Target, the bacterial crossover junction endodeoxyribonuclease RuvC: MRILGIDPGYAIVGFGALDYTRNTFTTLQYGAITTKAHTTFEDRLSEIYDDMTQLLAAVKPDAMAIETLFYTTNQKTVIAVAEARGVLLLCARQAGVPVFEYTPLQVKQSVSGYGKATKKQVQEMTRTLLKLPAVPKPDDTADALAMAICHAYSYRSKQYGVALTKRQQMGYF

Starting binder, a nanobody of 114 residues: QVQLVESGGGLVQAGGSLRLSCAASGSISDFLAHGWYRQAPGKQRELVAAIASDGDIKYADSVKGRFTLSRDNAKNTVYLQMNSLKPEDTAVYYCNVLEGQFYWGQGTQVTVSS

This is the structural model for those sequences.
Amino acid sequence: MRILGIDPGYAIVGFGALDYTRNTFTTLQYGAITTKAHTTFEDRLSEIYDDMTQLLAAVKPDAMAIETLFYTTNQKTVIAVAEARGVLLLCARQAGVPVFEYTPLQVKQSVSGYGKATKKQVQEMTRTLLKLPAVPKPDDTADALAMAICHAYSYRSKQYGVALTKRQQMGYF
Amino acid sequence: QVQLVESGGGLVQAGGSLRLSCAASGSISDFLAHGWYRQAPGKQRELVAAIASDGDIKYADSVKGRFTLSRDNAKNTVYLQMNSLKPEDTAVYYCNVLEGQFYWGQGTQVTVSS
């Protein structure tokens, strides 16, 4: 199963592409989409659209995992990220790639087994699980890889949960 | 680090042909995509054609059947053969490599006169 993890933003969009088969991760590639400073916000969204469209075409993921957007105290930044995130979702829809959302708590618990883990602890566990020589930079890239790991583990758990529900419906116990 | 060297742009009459080339230096065994974008005056940059690391090629609908992308793996070079050129193909053509980030060439001008 090929998974594309996305850490949304308008200046930097982190991405990480993984294959997950037989309980083993293979890192395909990771990096970031960056937009030009001192251009209009609409120009930045256009850059994100173009780059994300190319990224999806090159990776051909079976699933895209993206962080759930939470309301914060910086209302202006949250609105800008939400608008950029909307473009990323549109690209995935147009490419026929199913999207799965995860909270920071879900990522922390899934990757590190510890819901109170710091971002740095999650980034280090991501490095360890993927057998990388260093924590990827920028931080958005490492966060995107962590998102993909979270989906790999959650999809497997969700698949077993669905199967159990079918057995309950058919009267297996 | 990836460096890109572009060539092959110029002026051509409608119905003519051009061949663009882009050589990439550095480690390209890890690239995700290598190809061409274009930007006409007053328009947004658009994908023209790109080859993925698995050999799959995507074309913009506007160029399908007229443009052919090929890659020489030994030279780390992509070629864009542009046939049946139209005035609307007039643009700056940019070579692009996706390897951890998006690398862009300086661009080469293609002008198609009517």

RuvC cuts the four-way DNA junctions that form during recombination. Residues in both chains are numbered sequentially as shown, so the nanobody numbers follow no antibody scheme. All structures and outcomes below are computed, not measured, and experiments might show different effects on binding.

The site on the target combines a helix, a strand edge and nearby loops. The helix presents Asp51, Gln54, Leu55, Ala57, Ala58 and Val59, with Lys60 just beyond it. The strands contribute Phe15, Gln29, Tyr30, Ala32 and Ile33. The surface is therefore partly greasy and partly polar, with a positive charge at one end.

In the starting model, the binder's Leu32 (CDR1) packs against Gln29, while Asp54 and Asp56 (CDR2) form salt bridges with Lys60. In CDR3, Leu98 rests on Leu55, Phe102 covers Ile33, Asp51 and Gln54, and the backbone of Gly100 hydrogen-bonds to Gln29 and Ala32. This design is the first template.

### Round 1: Ala33Ser

The predicted binding change for Ala33Ser is a plain increase, and the mutation enters the template. Ala33, in CDR1, makes only marginal contact with the target's Gln54 and Ala58. Ser33 packs on Gln54 and hydrogen-bonds to it. The likely reason is that the added hydroxyl gives a polar partner to a polar target residue.

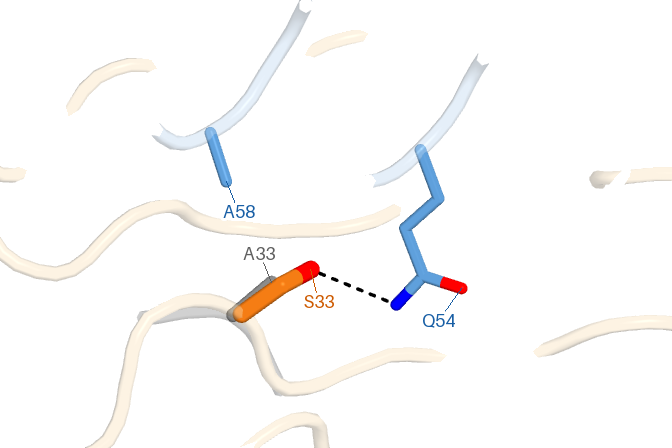
Ala33Ser in close-up, with the old side chain in gray, the new one in orange and the target's Gln54 and Ala58 in blue. These views use one predicted model apiece and draw its polar contacts as dashes; the discussion ignores those that don't recur across predictions.

### Round 2: Phe102Lys

With Phe102Lys in place, the binder is predicted to fall far short of the template, which stays unchanged. Phe102, in CDR3, packs on the target's Ile33, Asp51 and Gln54. The lysine variant has no reliable modelled placement, so its new contacts cannot be read. Lysine could in principle attract Asp51, but it lacks the aromatic surface, and that loss probably matters more.

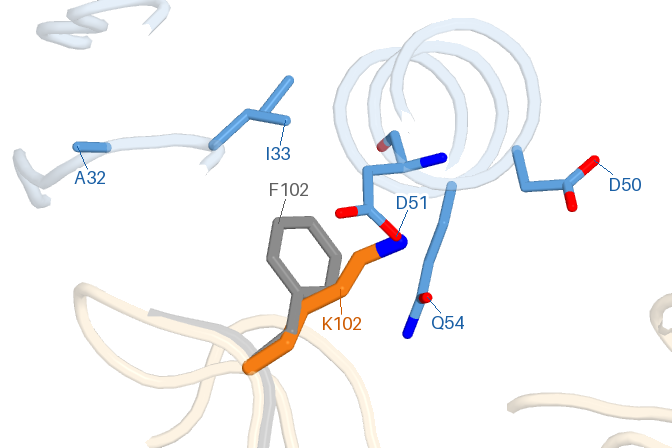
Phe102Lys laid onto the earlier design's pose, beside the target's Ile33, Asp51 and Gln54.

### Round 3: Ala52Thr

The Ala52Thr variant's engagement with the target likely intensifies, by a plain margin, and the mutation is carried forward. Ala52, in CDR2, only grazes the target's Ala58 and Lys60. Thr52 packs on Ala58 and hydrogen-bonds to Lys60. Threonine offers both a methyl and a hydroxyl, which plausibly suits a spot where a small greasy residue adjoins a polar one.

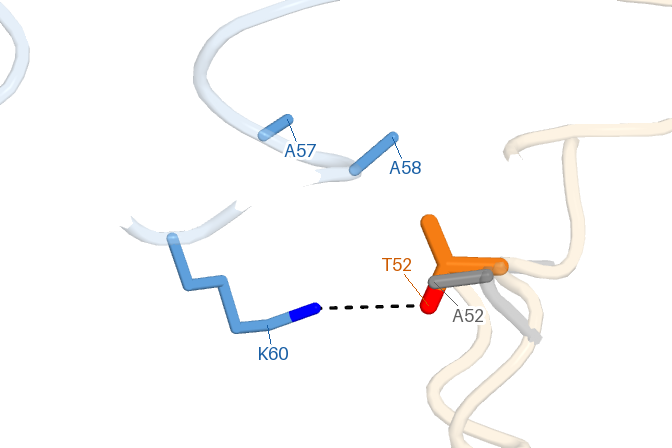
Ala52Thr in close-up, with the target's Ala57, Ala58 and Lys60.

### Round 4: Leu98Met

The model says Leu98Met greatly weakens the interface with the target, so the template keeps its leucine. Leu98, in CDR3, packs on the target's Leu55. With methionine the model settles on no dependable pose, and the replacement contacts remain unknown. Both side chains are hydrophobic, so greasiness alone does not account for the result; a sensitivity to side-chain shape is possible.

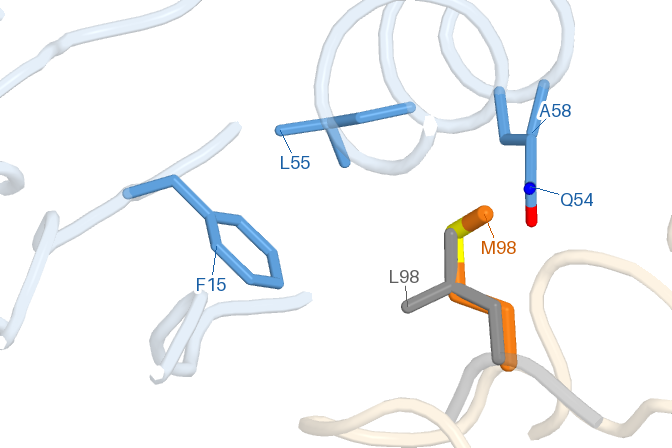
Leu98Met in close-up, near the target's Phe15, Gln54, Leu55 and Ala58.

### Round 5: Phe102Lys

This round repeats an earlier mutation on a template that now carries Thr52. The predicted binding change for Phe102Lys is again a large decrease, and the template stands. Phe102 still packs on the target's Ile33, Asp51 and Gln54 before the change, and the lysine variant again lacks a trustworthy pose. The new CDR2 contacts evidently do not compensate in the model, which fits the inference that an aromatic ring is needed here.

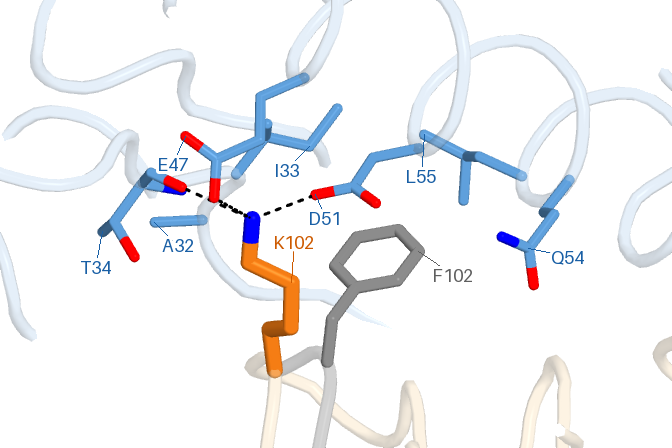
Phe102Lys on the Thr52 template, with the target's Ile33, Asp51 and Gln54 among the residues drawn.

### Round 6: Phe102Pro

With Phe102Pro in place, the binder is predicted to perform far worse than the template, which is retained. The residue lost is the same phenylalanine, with its packing on the target's Ile33, Asp51 and Gln54. No convincing placement emerges for the proline variant. Proline is uncharged, so charge cannot be the whole objection to lysine; what both replacements lack is the aromatic ring.

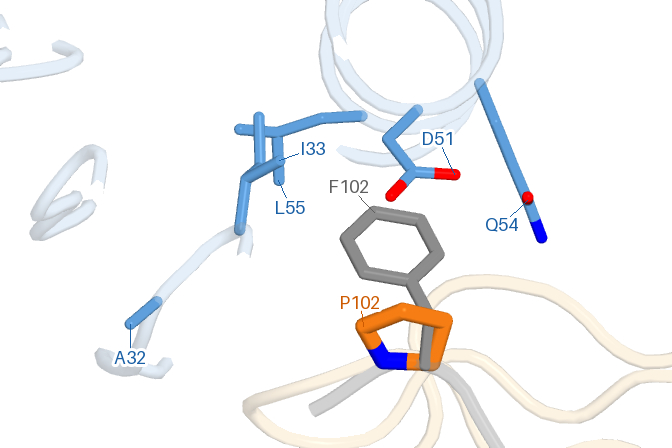
Phe102Pro laid onto the earlier design's pose, with the target's Ile33, Asp51, Gln54 and Leu55.

### Round 7: Asp54Gly

The Asp54Gly variant's engagement with the target likely fades, and by a large margin, so the template keeps Asp54. This CDR2 aspartate forms a salt bridge with the target's Lys60. Glycine has no side chain to replace it, and the model finds no secure pose. Loss of the opposite charge is the simplest explanation, even though Asp56 lies nearby with the same charge.

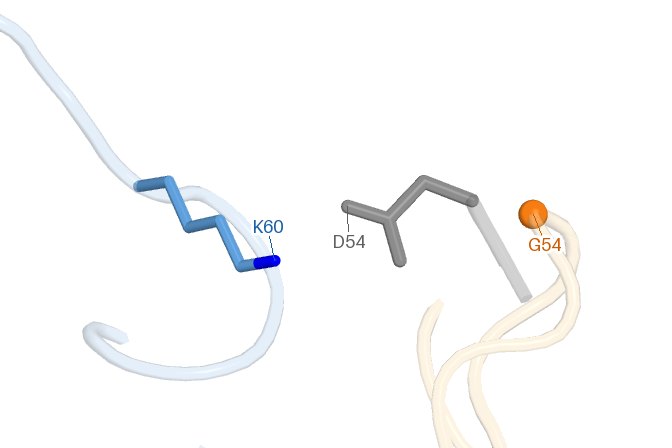
Asp54Gly in close-up, facing the target's Lys60.

### Round 8: Leu32Pro with Leu98Val

The model says Leu32Pro and Leu98Val together severely weaken the interface with the target, and neither is kept. In the template, Leu32 (CDR1) packs on the target's Gln29 and Val59, and Leu98 (CDR3) on Leu55. The double variant has no well-defined pose. Both mutations trim hydrophobic side chains, which may cost packing, but this round cannot divide the blame between them.

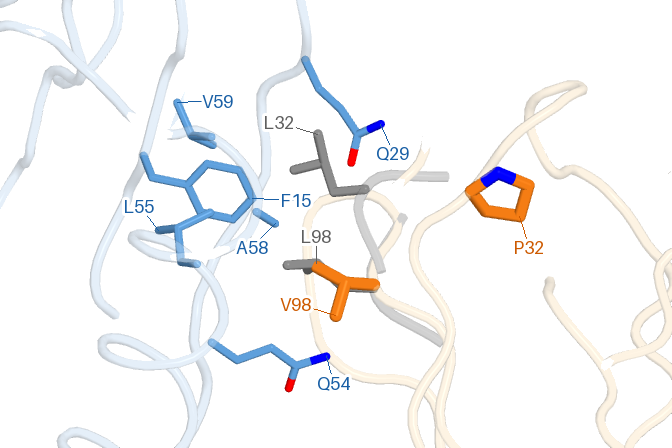
Leu32Pro and Leu98Val laid onto the earlier design's pose, with the target's Gln29, Leu55 and Val59 among the residues drawn.

### Round 9: Leu32Phe

The predicted binding change for Leu32Phe is a large decrease, and Leu32 stays in the template. The leucine packs on the target's Gln29 and Val59, whereas the phenylalanine variant yields no pose firm enough to interpret. Phenylalanine is also hydrophobic, so the problem is probably its larger, flatter shape rather than its polarity.

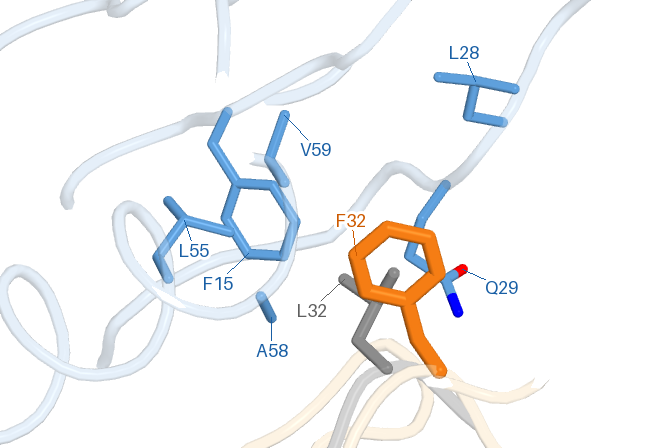
Leu32Phe in close-up, with the target's Gln29, Leu55 and Val59 among the residues drawn.

### Round 10: Gly100Asp

With Gly100Asp in place, the binder is predicted to match the template, which is left as it was. Gly100, in CDR3, hydrogen-bonds through its backbone to the target's Gln29 and to the backbone of Ala32. Asp100 keeps the Ala32 bond but loses the one to Gln29. The surviving backbone contact may be the more important of the two.

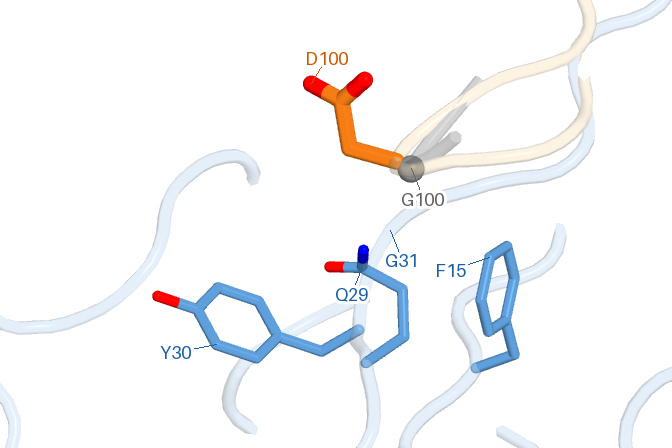
Gly100Asp in close-up, with the target's Phe15, Gln29, Tyr30 and Gly31.

### Round 11: His34Ser with Thr52Tyr

The engagement of the variant carrying His34Ser and Thr52Tyr likely intensifies by a large margin, and both mutations join the template. Residue 34, in CDR1, has no steady target contact before or after. At position 52, threonine's packing on Ala58 and hydrogen bond to Lys60 give way to tyrosine's packing on Ala57 and Ala58 and hydrogen bond to Gln54. The binder's Leu47 also gains packing on Gln54, while Asn96 loses its hydrogen bond there. Tyrosine's broad ring and hydroxyl plausibly help, but the round does not separate the two mutations.

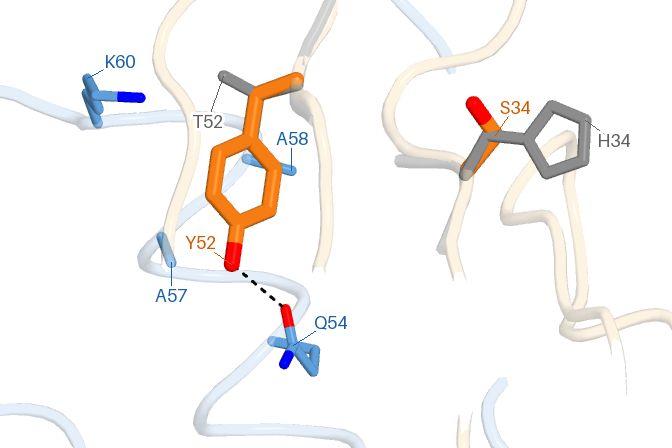
His34Ser and Thr52Tyr in close-up, with the target's Gln54, Ala57, Ala58 and Lys60.

### Round 12: Tyr52Ile with Phe102Asn

The model says Tyr52Ile and Phe102Asn together greatly weaken the interface with the target, and the template keeps both aromatic residues. Ile52 retains packing on the target's Ala58 but loses Ala57 and the hydrogen bond to Gln54. Asn102 exchanges packing on Asp51 and Gln54 for hydrogen bonds to the same two residues. The pose shifts, and Leu47 no longer packs on Gln54. The shared loss of aromatic surface is a plausible cause, though the two contributions cannot be told apart.

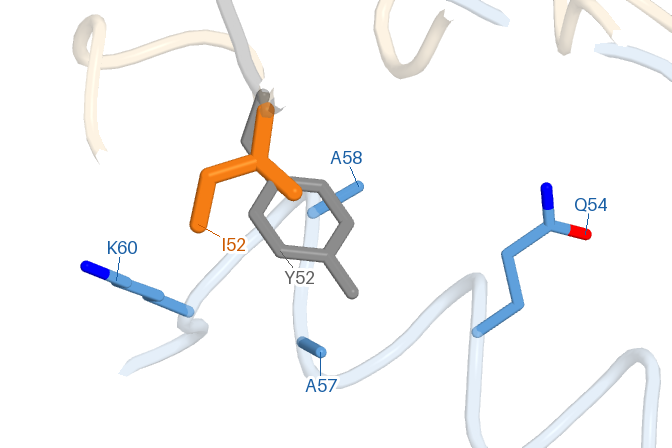
Tyr52Ile in close-up, with the target's Gln54, Ala57, Ala58 and Lys60.

### Round 13: Leu98Phe

The predicted binding change for Leu98Phe is a large decrease, and leucine remains. Leu98 packs on the target's Leu55; Phe98 keeps that contact and adds Phe15. The listed contacts therefore do not explain the result. The bulkier ring may carry a cost that they do not show.

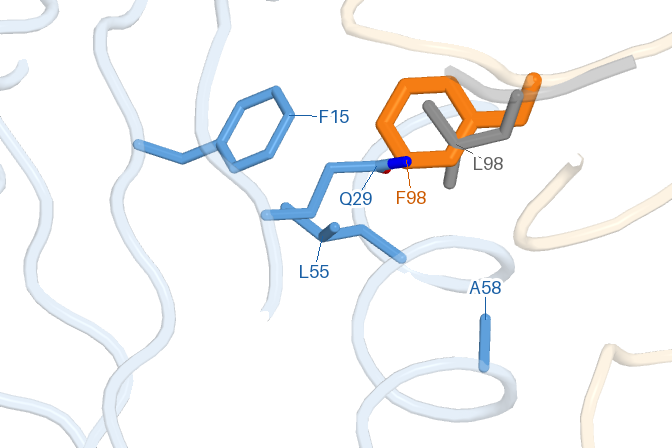
Leu98Phe in close-up, with the target's Phe15, Gln29, Leu55 and Ala58.

### Round 14: Gly100Phe

With Gly100Phe in place, the binder is predicted to underperform the template by a plain margin, and the glycine is kept. Phe100 packs on the target's Gln29 and Tyr30 and preserves the backbone bond to Ala32, but the backbone bond to Gln29 disappears. Asp100 lost that same bond at no predicted cost, so its absence is a weak explanation. Phenylalanine's bulk is a more likely one.

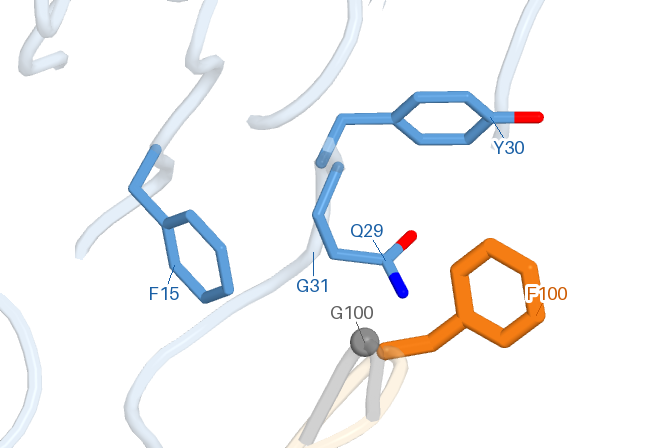
Gly100Phe in close-up, with the target's Phe15, Gln29, Tyr30 and Gly31.

### Round 15: Glu99Tyr

The Glu99Tyr variant's engagement with the target likely intensifies, by a plain margin, and the mutation enters the template. Glu99, in CDR3, has only slight contact with the target's Gln29, whereas Tyr99 packs on it. The backbone of the binder's Asp30 also gains a hydrogen bond to Gln29. An uncharged aromatic ring probably covers this neutral polar side chain better than a carboxylate does.

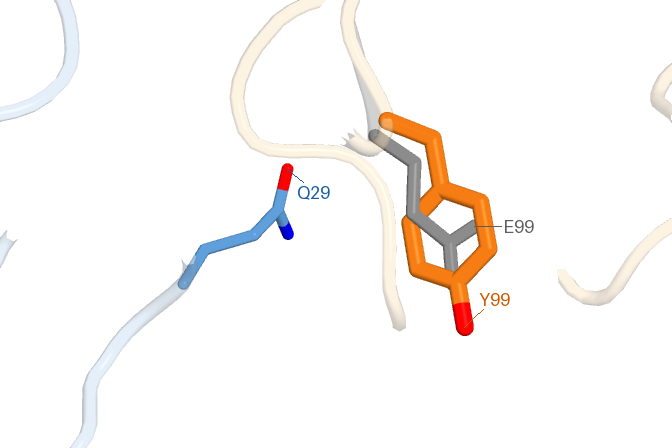
Glu99Tyr in close-up, beside the target's Gln29.

### Round 16: Tyr52Ser

The model says Tyr52Ser greatly weakens the interface with the target, so Tyr52 stays. The tyrosine packs on the target's Ala57 and Ala58 and hydrogen-bonds to Gln54. Ser52 hydrogen-bonds to Lys60 instead, and Ser33 regains a hydrogen bond to Gln54, but Leu47 loses its packing there. New polar contacts apparently do not make up for the lost aromatic surface.

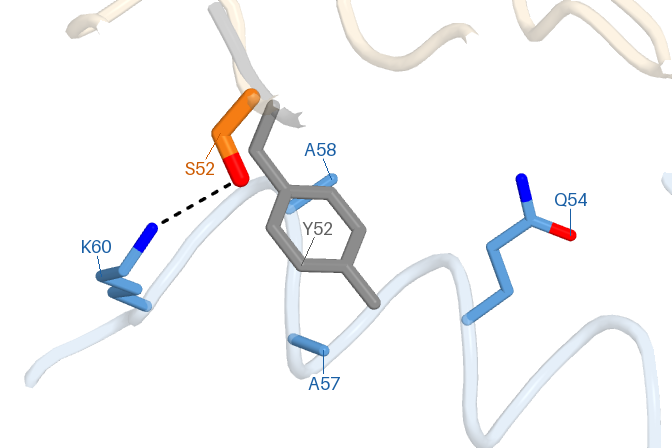
Tyr52Ser in close-up, with the target's Gln54, Ala57, Ala58 and Lys60.

### Round 17: Ser53Leu

The predicted binding change for Ser53Leu is essentially none, and the template keeps its serine. Ser53, in CDR2, only brushes the target's Ala58, and Leu53 touches Leu28 just as lightly. The binder's Leu32 gains packing on Leu28. With so little contact at position 53 itself, a neutral result is unsurprising.

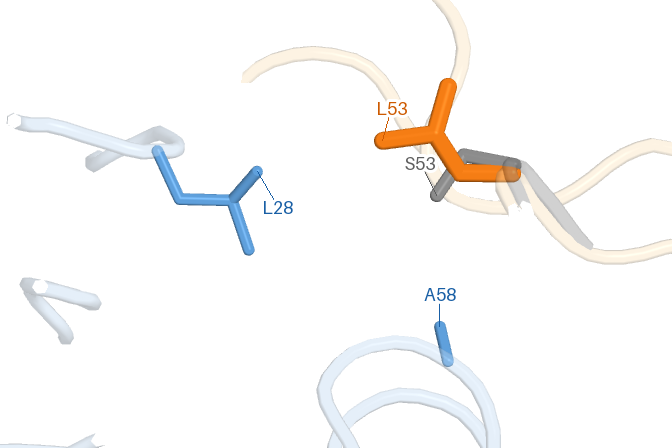
Ser53Leu in close-up, with the target's Leu28 and Ala58.

### The final design and what the site wants

The best design is the template left by Glu99Tyr, carrying Ser33, Ser34, Tyr52 and Tyr99. It is predicted to bind far better than the starting design, through a confidently modelled interface: QVQLVESGGGLVQAGGSLRLSCAASGSISDFLSSGWYRQAPGKQRELVAAIYSDGDIKYADSVKGRFTLSRDNAKNTVYLQMNSLKPEDTAVYYCNVLYGQFYWGQGTQVTVSS

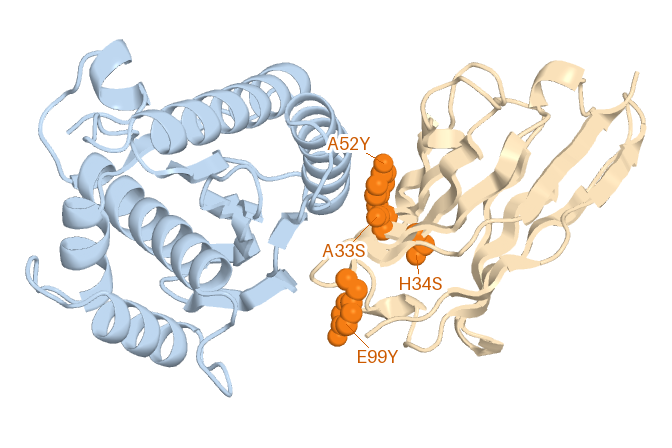
The whole final complex, with the target in pale blue, the binder in pale orange and the side chains that differ from the start as orange spheres.

The predictions favor a binder that sets aromatic and hydrophobic side chains against the helix while holding Lys60 by charge. Position 52 wants tyrosine, which spans Ala57 and Ala58 and reaches Gln54. Threonine improves on alanine there, but serine in place of tyrosine is costly. Position 102 wants phenylalanine over Asp51 and Gln54; lysine and proline each fail in the model, and asparagine fails alongside Tyr52Ile.

Positions 32 and 98 both want leucine. Phenylalanine is predicted to do badly at either, as is methionine at 98, while proline at 32 and valine at 98 were tried only together. Greasiness is not enough at these positions; size and shape seem to matter too.

Asp54 should keep its negative charge opposite Lys60, and Asp56, never varied, makes a similar salt bridge. Near Gln29, tyrosine at position 99 is favored over glutamate. Position 100 tolerates aspartate but not the bulk of phenylalanine, and its backbone bond to Ala32 persists throughout.

Some doubt remains. Ser33 helps when introduced, yet its bond to Gln54 is not among the final contacts. The value of Ser34 is unknown, because it arrived together with Tyr52. Above all, the predictions advise against giving up the aromatic surface at 52 or 102, or the charge at 54, and against assuming that added contacts mean better binding.